# Designing a nanobody against a bacterial Imm33 domain

The site chosen on this bacterial Imm33 domain-containing immunity protein posed a mixed chemical problem. Acidic side chains, which are costly to strip of water, lay beside a nonpolar patch, and one nanobody had to accommodate both.

Every structure and binding change below came from computational assessment of predicted interfaces, not from measurement.

Target sequence: MINNSDFGGFIVSNNILEGKPIRYTFRDQSSIPQLNGWNLLSIEDDEEYLSDAANFKILGADSIYEIAPVMLEIFEAPYGTDLCWLYEEGVHVGFYDLIEERETTIEEILSSAK

Starting nanobody: EVQLVESGGGLVQPGGSLRLSCAASGFTFGNYFMSWVRQAPGKGLEWVAVISYSGSKIDYVDSVKGRFTISRDNAKKSLYLQMNSLRAEDTAVYYCARTRFALQPLLVEGLNVRGQGTLVTVSS

This is the structural model for those sequences.
């Protein structure tokens, strides 16, 4: 198991930890040094769920590697990155860029100026 | 470009009222939770209130409960804070901020998405 504190903390919906599908990932600026800015939400996260801060946890990279290893591949994407997860047959196959409103690749995500 | 512009601050006597506004542009306002945070002179940021994107869920820091009311108008892309029964300890620069979901107050206070702020001074 890889444990690397250099990545900082991700904010993750408890629904994802309970096995529900990831739908959204996005990177917010933060002045809190323990946070890397990445957030992961499930499609199951409705407004009431989203309104309760107890429904979210801060996870390190080792825990993220076990549930969403692709987040480590896109880790360096710029702040403001806003992505929807695309699935085929229950398997993650790609990302949709919610800012540019088009399907995108990991290479494009990492090279985006904004 | 994401912009948040606060207004409505001023000088008011203890017991008085003010209504703050936050005008939003450059993003889909109705997809975001909105918060008010404040910074008293010489102090750090303090979370004040949060409202969910439809307005159906609202929460406040204990010190302002019953005195402050947060509201939003998604058609006008505007956030409001009605402040009644103002006290000297409410003196601060007030900022609005956006998030995709509710965060613990400390995490909201660390967010970098806010405008220039509007000064509220409560003084006799």

Numbering is sequential along each chain and follows no antibody scheme. Residues belong to the binder unless marked as the target's.

Of the three binding loops, CDR1 rested on target Leu50 and Ser51, and CDR2 surrounded target Glu47 in the same helical stretch. CDR3 reached across the target's strands and neighbouring loops. Each round edited the template, meaning the best design so far.

## 1. Position 54

Aspartate went in place of Ser54, whose backbone and hydroxyl both hydrogen-bonded to target Glu47. The computed result was much weaker binding. No reliable pose emerged, plausibly because a hydrogen-bond donor had become a negative charge facing another carboxylate.

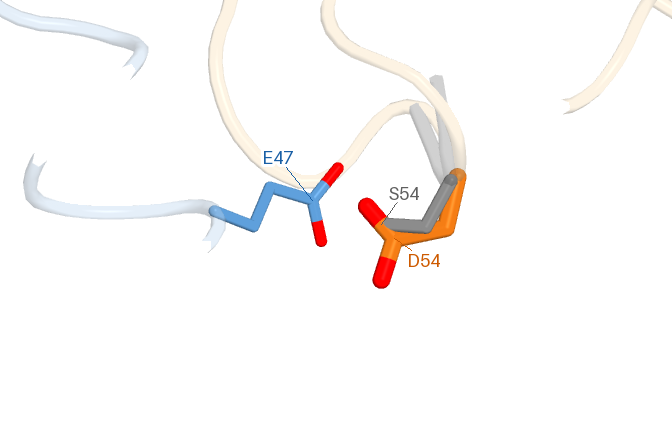
Aspartate in place of Ser54, overlaid on the earlier pose near target Glu47, with the old side chain gray, the new one orange and the target blue. These views use one predicted model apiece and draw its polar contacts as dashes; only those that persist from model to model count as bonds in the text.

## 2. Position 100

Phenylalanine went in place of Arg100, which lay against target Phe26 and formed a salt bridge with target Asp82. If tested, this variant should come out far behind the template. Its placement was uncertain. A ring can offer packing, but the charge pairing it could not replace probably mattered.

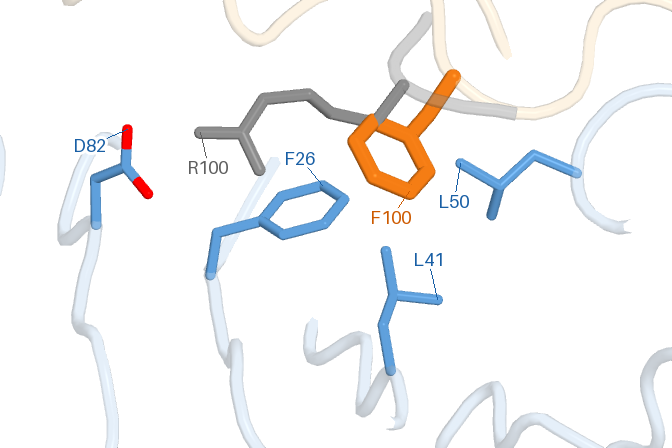
Phenylalanine in place of Arg100, with target Phe26, Leu41, Leu50 and Asp82.

## 3. Positions 57 and 101

This round put asparagine in place of Lys57, which touched target Glu48 and Ser51, and tyrosine in place of Phe101, which sat among target Ile11, Phe26, Asn39, Leu41, Leu50 and Phe56. Predicted binding improved, and both edits entered the template.

Asn57 kept only the contact with target Ser51. Tyr101 lost target Phe26 but hydrogen-bonded to target Asn39, while Gln104 gained a hydrogen bond to the backbone of target Ala53. This round alone could not apportion the credit.

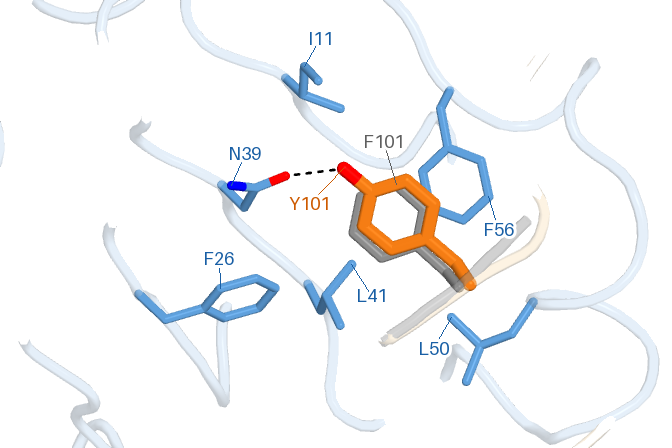
Tyrosine in place of Phe101, with target Ile11, Phe26, Asn39, Leu41, Leu50 and Phe56.

## 4. Positions 53 and 57

Lysine went in place of Tyr53, which met target Glu47 through its ring and backbone, and serine in place of Asn57, which touched target Ser51. The variant was predicted to lose much of its affinity. It found no convincing pose. Loss of the ring may have outweighed any charge attraction, although the serine could also have contributed.

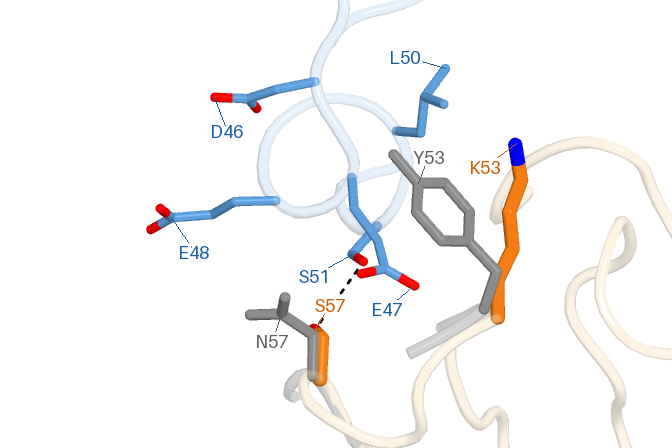
Lysine in place of Tyr53 and serine in place of Asn57, with target Asp46, Glu47, Glu48, Leu50 and Ser51.

## 5. Positions 33 and 56

The edits were tyrosine in place of Phe33, which rested on target Leu50 and Ser51, and methionine in place of Ser56, a hydrogen-bond partner of target Glu47. The pair was flagged for a possible large loss of affinity. The complex could not be modelled with confidence. Either adding a hydroxyl to a packed ring or removing one from beside the carboxylate could have been responsible.

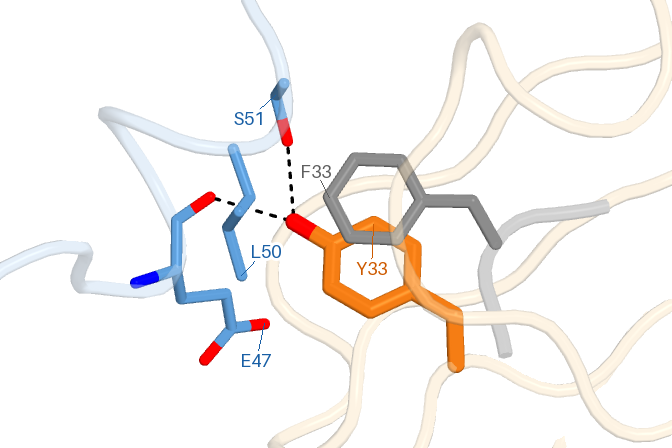
Tyrosine in place of Phe33, with target Glu47, Leu50 and Ser51.

## 6. Position 107

Serine went in place of Leu107, which grazed target Ile11, Ile32, Leu35 and Ile58. Binding was computed to be weaker. Ser107 only brushed target Ile32, Tyr101 lost target Ile11, and Gln104 lost its bond to target Ala53. Even loose nonpolar contact here may have helped seat the loop.

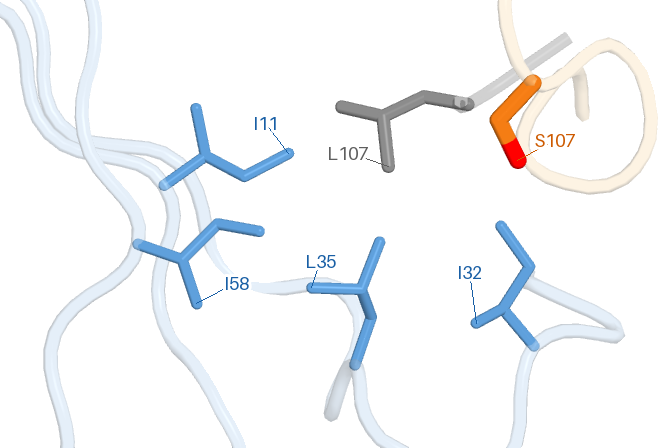
Serine in place of Leu107, with target Ile11, Ile32, Leu35 and Ile58.

## 7. Positions 52 and 110

Histidine went in place of Ser52, which hydrogen-bonded to target Glu47, and isoleucine in place of Gly110, which in this template skimmed target Gln29 through Ile32. In a test, the variant would be expected to trail the template badly. No dependable arrangement was found. Both edits enlarged small residues, so crowding was a reasonable suspicion.

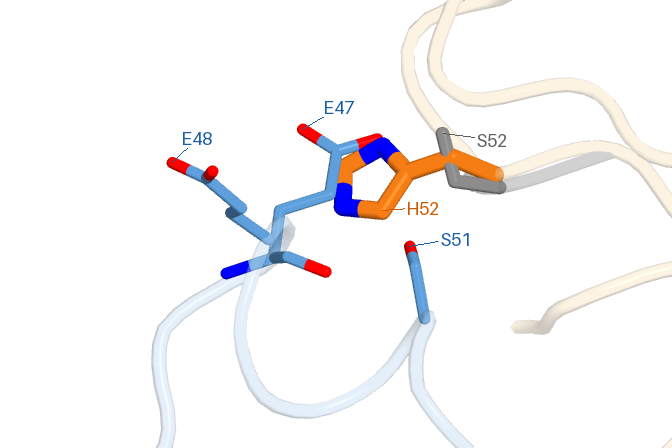
Histidine in place of Ser52, overlaid on the earlier pose, with target Glu47, Glu48 and Ser51.

## 8. Position 53

Asparagine went in place of Tyr53, whose ring lay against target Glu47 while its backbone hydrogen-bonded to it. Modelled binding deteriorated sharply. Asn53 preserved the backbone bond but lost the packing, suggesting that the broad aromatic surface made its own contribution.

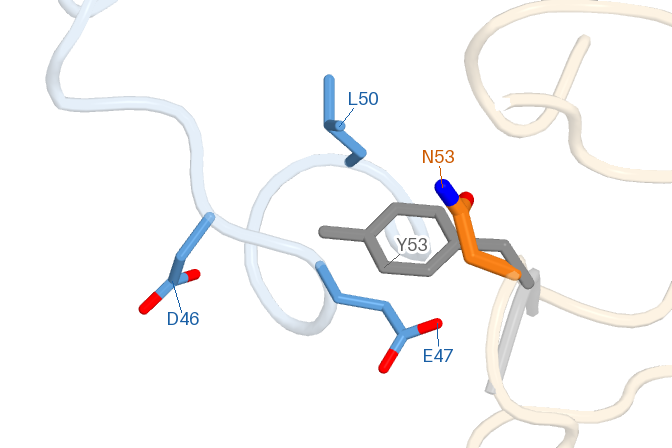
Asparagine in place of Tyr53, with target Asp46, Glu47 and Leu50.

## 9. Positions 52 and 56

This round put arginine in place of Ser52 and leucine in place of Ser56, both hydrogen-bond partners of target Glu47. The variant lost a great deal of predicted affinity. Its pose was unresolved. A positive charge apparently could not make up for exchanging compact hydroxyls for bulky side chains.

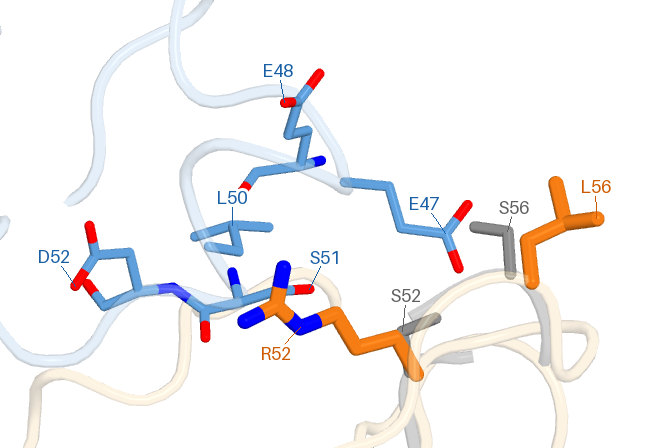
Arginine in place of Ser52 and leucine in place of Ser56, overlaid on the earlier pose, with target Glu47, Glu48, Leu50, Ser51 and Asp52.

## 10. Positions 33 and 104

Glycine went in place of Phe33, which covered target Leu50 and Ser51, and tryptophan in place of Gln104, which touched target Ala53 and bonded to its backbone. The prediction flagged a possible steep fall in affinity. No trustworthy complex resulted. Glycine may have left a gap, or tryptophan may have been too large to fit.

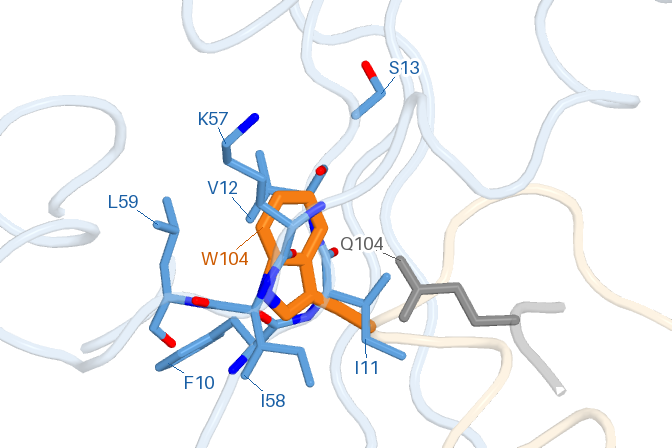
Tryptophan in place of Gln104, overlaid on the earlier pose, with target Phe10 through Ser13 and Lys57 through Leu59.

## 11. Positions 33 and 54

The edits were tyrosine in place of Phe33, beside target Leu50 and Ser51, and arginine in place of Ser54, a donor to target Glu47. The computation gave far weaker binding and no settled pose. As in round 5, Tyr33 came with the loss of a serine, so its own effect remained unknown.

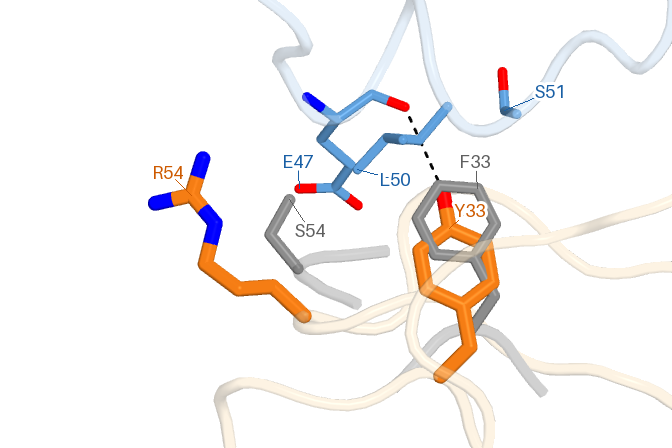
Tyrosine in place of Phe33 and arginine in place of Ser54, with target Glu47, Leu50 and Ser51.

## 12. Positions 53 and 107

Tryptophan went in place of Tyr53, which lay against target Glu47, and valine in place of Leu107, which grazed target Ile11, Ile32, Leu35 and Ile58. If tested, this variant should come out ahead of the template, and both edits were carried forward.

Trp53 kept the earlier contacts, added a side-chain hydrogen bond to target Glu47 and reached target Leu50. Val107 settled against target Ile11 and Leu35. Phe33 gained contact with target Glu47 and Leu106 with target Ile32, while Gly110 replaced Glu109 in bonding to target Ser31. An indole offers both a ring and an NH donor, and the shorter valine may have let CDR3 sit closer, but neither edit was tried alone.

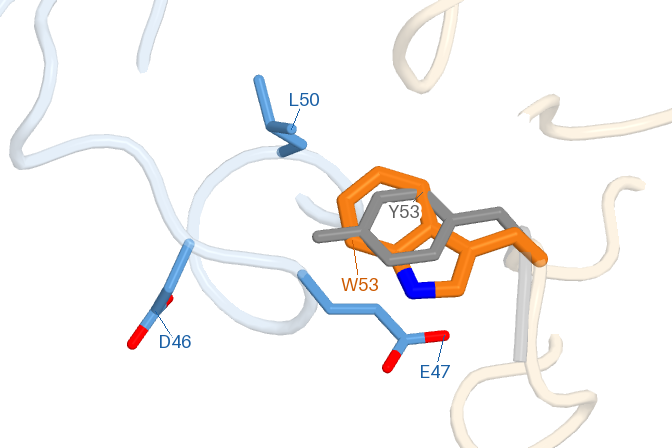
Tryptophan in place of Tyr53, with target Asp46, Glu47 and Leu50.

## 13. Position 101

Phenylalanine went back in place of Tyr101, which occupied the nonpolar patch and hydrogen-bonded to target Asn39. Predicted binding improved, and this became the template.

Phe101 gave up that bond but recovered target Phe26, and Asn112 gained a hydrogen bond to target Gln29. The hydroxyl may not have repaid the cost of burial. This pointed to Asn57 as the useful edit in round 3, although the surrounding design had since changed.

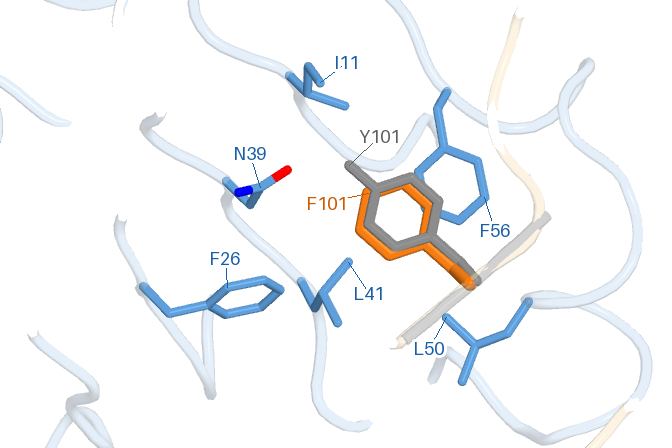
Phenylalanine in place of Tyr101, with target Ile11, Phe26, Asn39, Leu41, Leu50 and Phe56.

## 14. Position 109

Aspartate went in place of Glu109, which lightly touched target Ser31 and Ile32. The variant was predicted to lose substantial affinity. Asp109 still brushed target Ser31, but Ser56 lost its bond to target Glu47 and Gln104 left target Ala53. The local contacts did not explain so large an effect, which may have reflected a shifted pose.

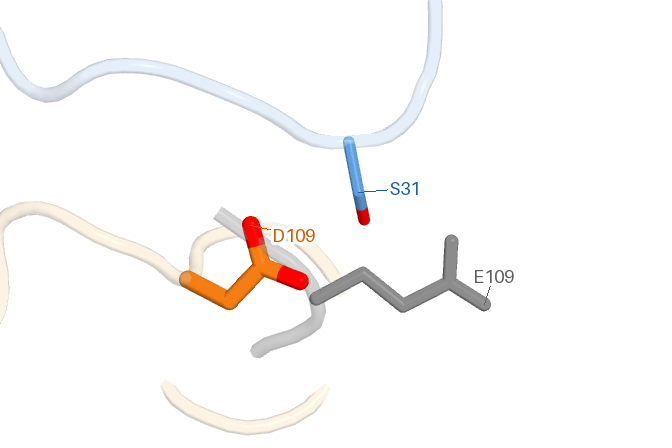
Aspartate in place of Glu109 near target Ser31, with the old binder overlaid on the new pose.

## 15. Position 102

Lysine went in place of Ala102, which touched target Ser51 and Ala53 and bonded backbone to backbone with target Leu50. The edit was flagged for a possible loss of affinity.

The backbone bond survived, and Asn57 gained a hydrogen bond to target Ser51. However, Lys102 lacked contact with target Ala53, Leu106 left target Ile32, and Gln104 lost its bonds to the backbone of target Ala53 and Phe56. The long side chain probably displaced part of CDR3.

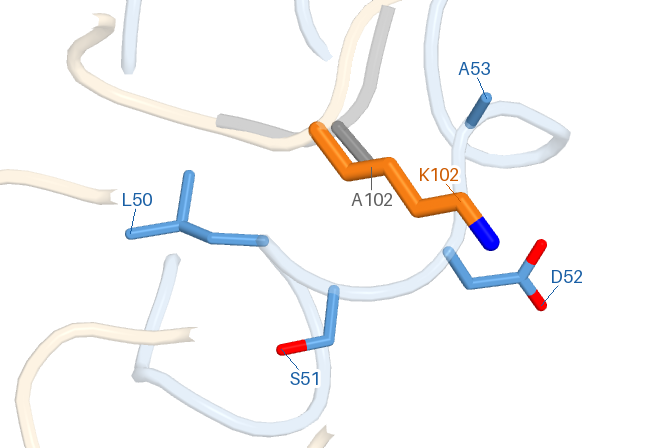
Lysine in place of Ala102, with target Leu50, Ser51, Asp52 and Ala53.

## 16. Positions 53 and 56

Asparagine went in place of Trp53, which engaged target Glu47 and Leu50, and tyrosine in place of Ser56, another donor to target Glu47. Computed binding was much weaker, with no credible pose. Losing the ring, as in round 8, might have sufficed, and tyrosine may have added crowding.

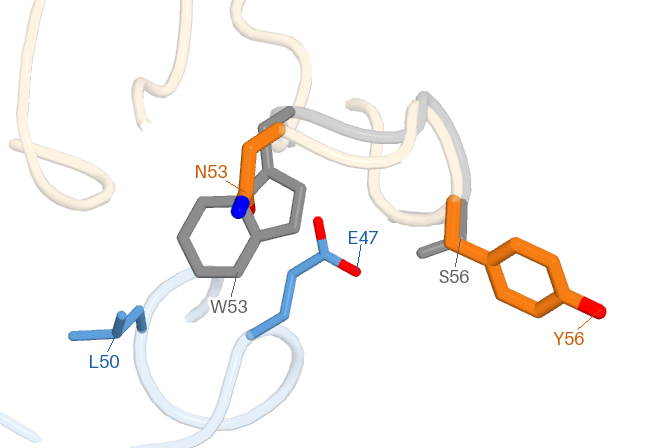
Asparagine in place of Trp53 and tyrosine in place of Ser56, with target Glu47 and Leu50.

## 17. Positions 105 and 107

This round put valine in place of Pro105, which had no consistent target contact, and leucine in place of Val107, which rested on target Ile11 and Leu35. The variant would be expected to test far behind the template.

Leu107 met target Ile32 and Leu35, and Leu103 moved onto target Ile11, Ala53 and Phe56, while Ala102 and Gln104 lost target Ala53. The loop had apparently rearranged, through loss of proline's rigidity, leucine's extra length, or both.

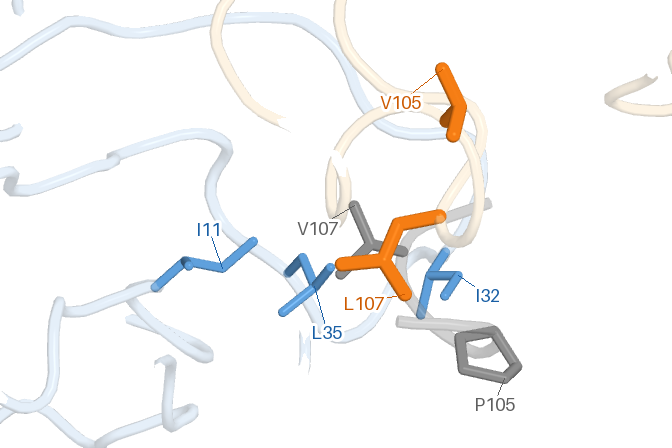
Valine in place of Pro105 and leucine in place of Val107, with target Ile11, Ile32 and Leu35.

## 18. Positions 109 and 112

Aspartate went in place of Glu109, which skimmed target Ser31 and Ile32, and glycine in place of Asn112, which hydrogen-bonded to target Gln29. Predicted binding deteriorated greatly.

Asp109 now touched target Gln29, Gly112 made no lasting contact, and Gln104 lost its hold on target Ala53 and Phe56. Given round 14, the aspartate alone could have explained the result.

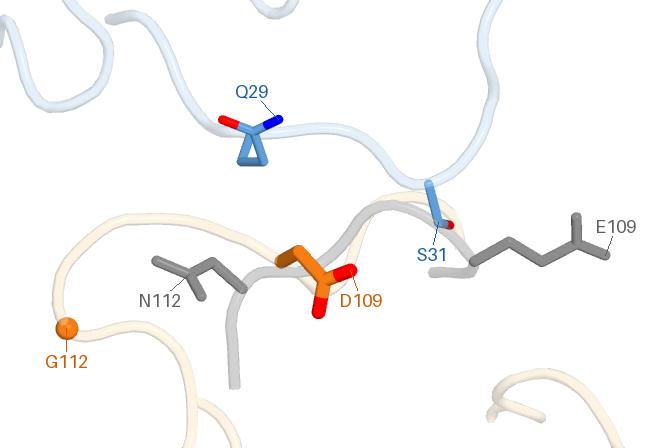
Aspartate in place of Glu109 and glycine in place of Asn112 near target Gln29 and Ser31, with the old binder overlaid on the new pose.

## What the predictions favored

The best design came from round 13. It differed from the start by Trp53, Asn57 and Val107, and was predicted to bind far better.

Final sequence: EVQLVESGGGLVQPGGSLRLSCAASGFTFGNYFMSWVRQAPGKGLEWVAVISWSGSNIDYVDSVKGRFTISRDNAKKSLYLQMNSLRAEDTAVYYCARTRFALQPLVVEGLNVRGQGTLVTVSS

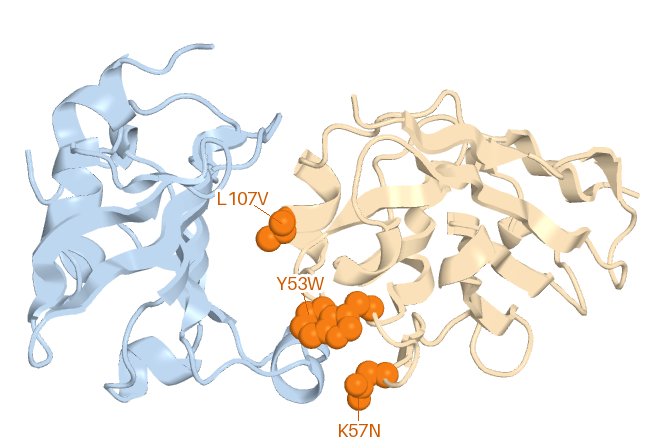
The final complex, with the target pale blue, the binder pale orange and side chains that differ from the start as orange spheres.

Around target Glu47, the predictions favored small hydroxyl donors at binder positions 52, 54 and 56, with an aromatic ring at 53, tryptophan in the best design. Every variant that replaced one of those serines with a charged or bulky residue fared much worse, though most carried a second edit. Phe33 and Asn57 covered the adjoining helical surface.

In CDR3, they favored Arg100 opposite target Asp82, phenylalanine over tyrosine at 101, a small residue at 102 and a compact nonpolar one at 107. Gln104's bonding to the target backbone disappeared in several poorer variants, making it a useful sign of how the loop sat. The predictions also argued against shortening Glu109 and, less directly, against replacing Pro105: residues with little target contact may still hold the rest of the interface in position.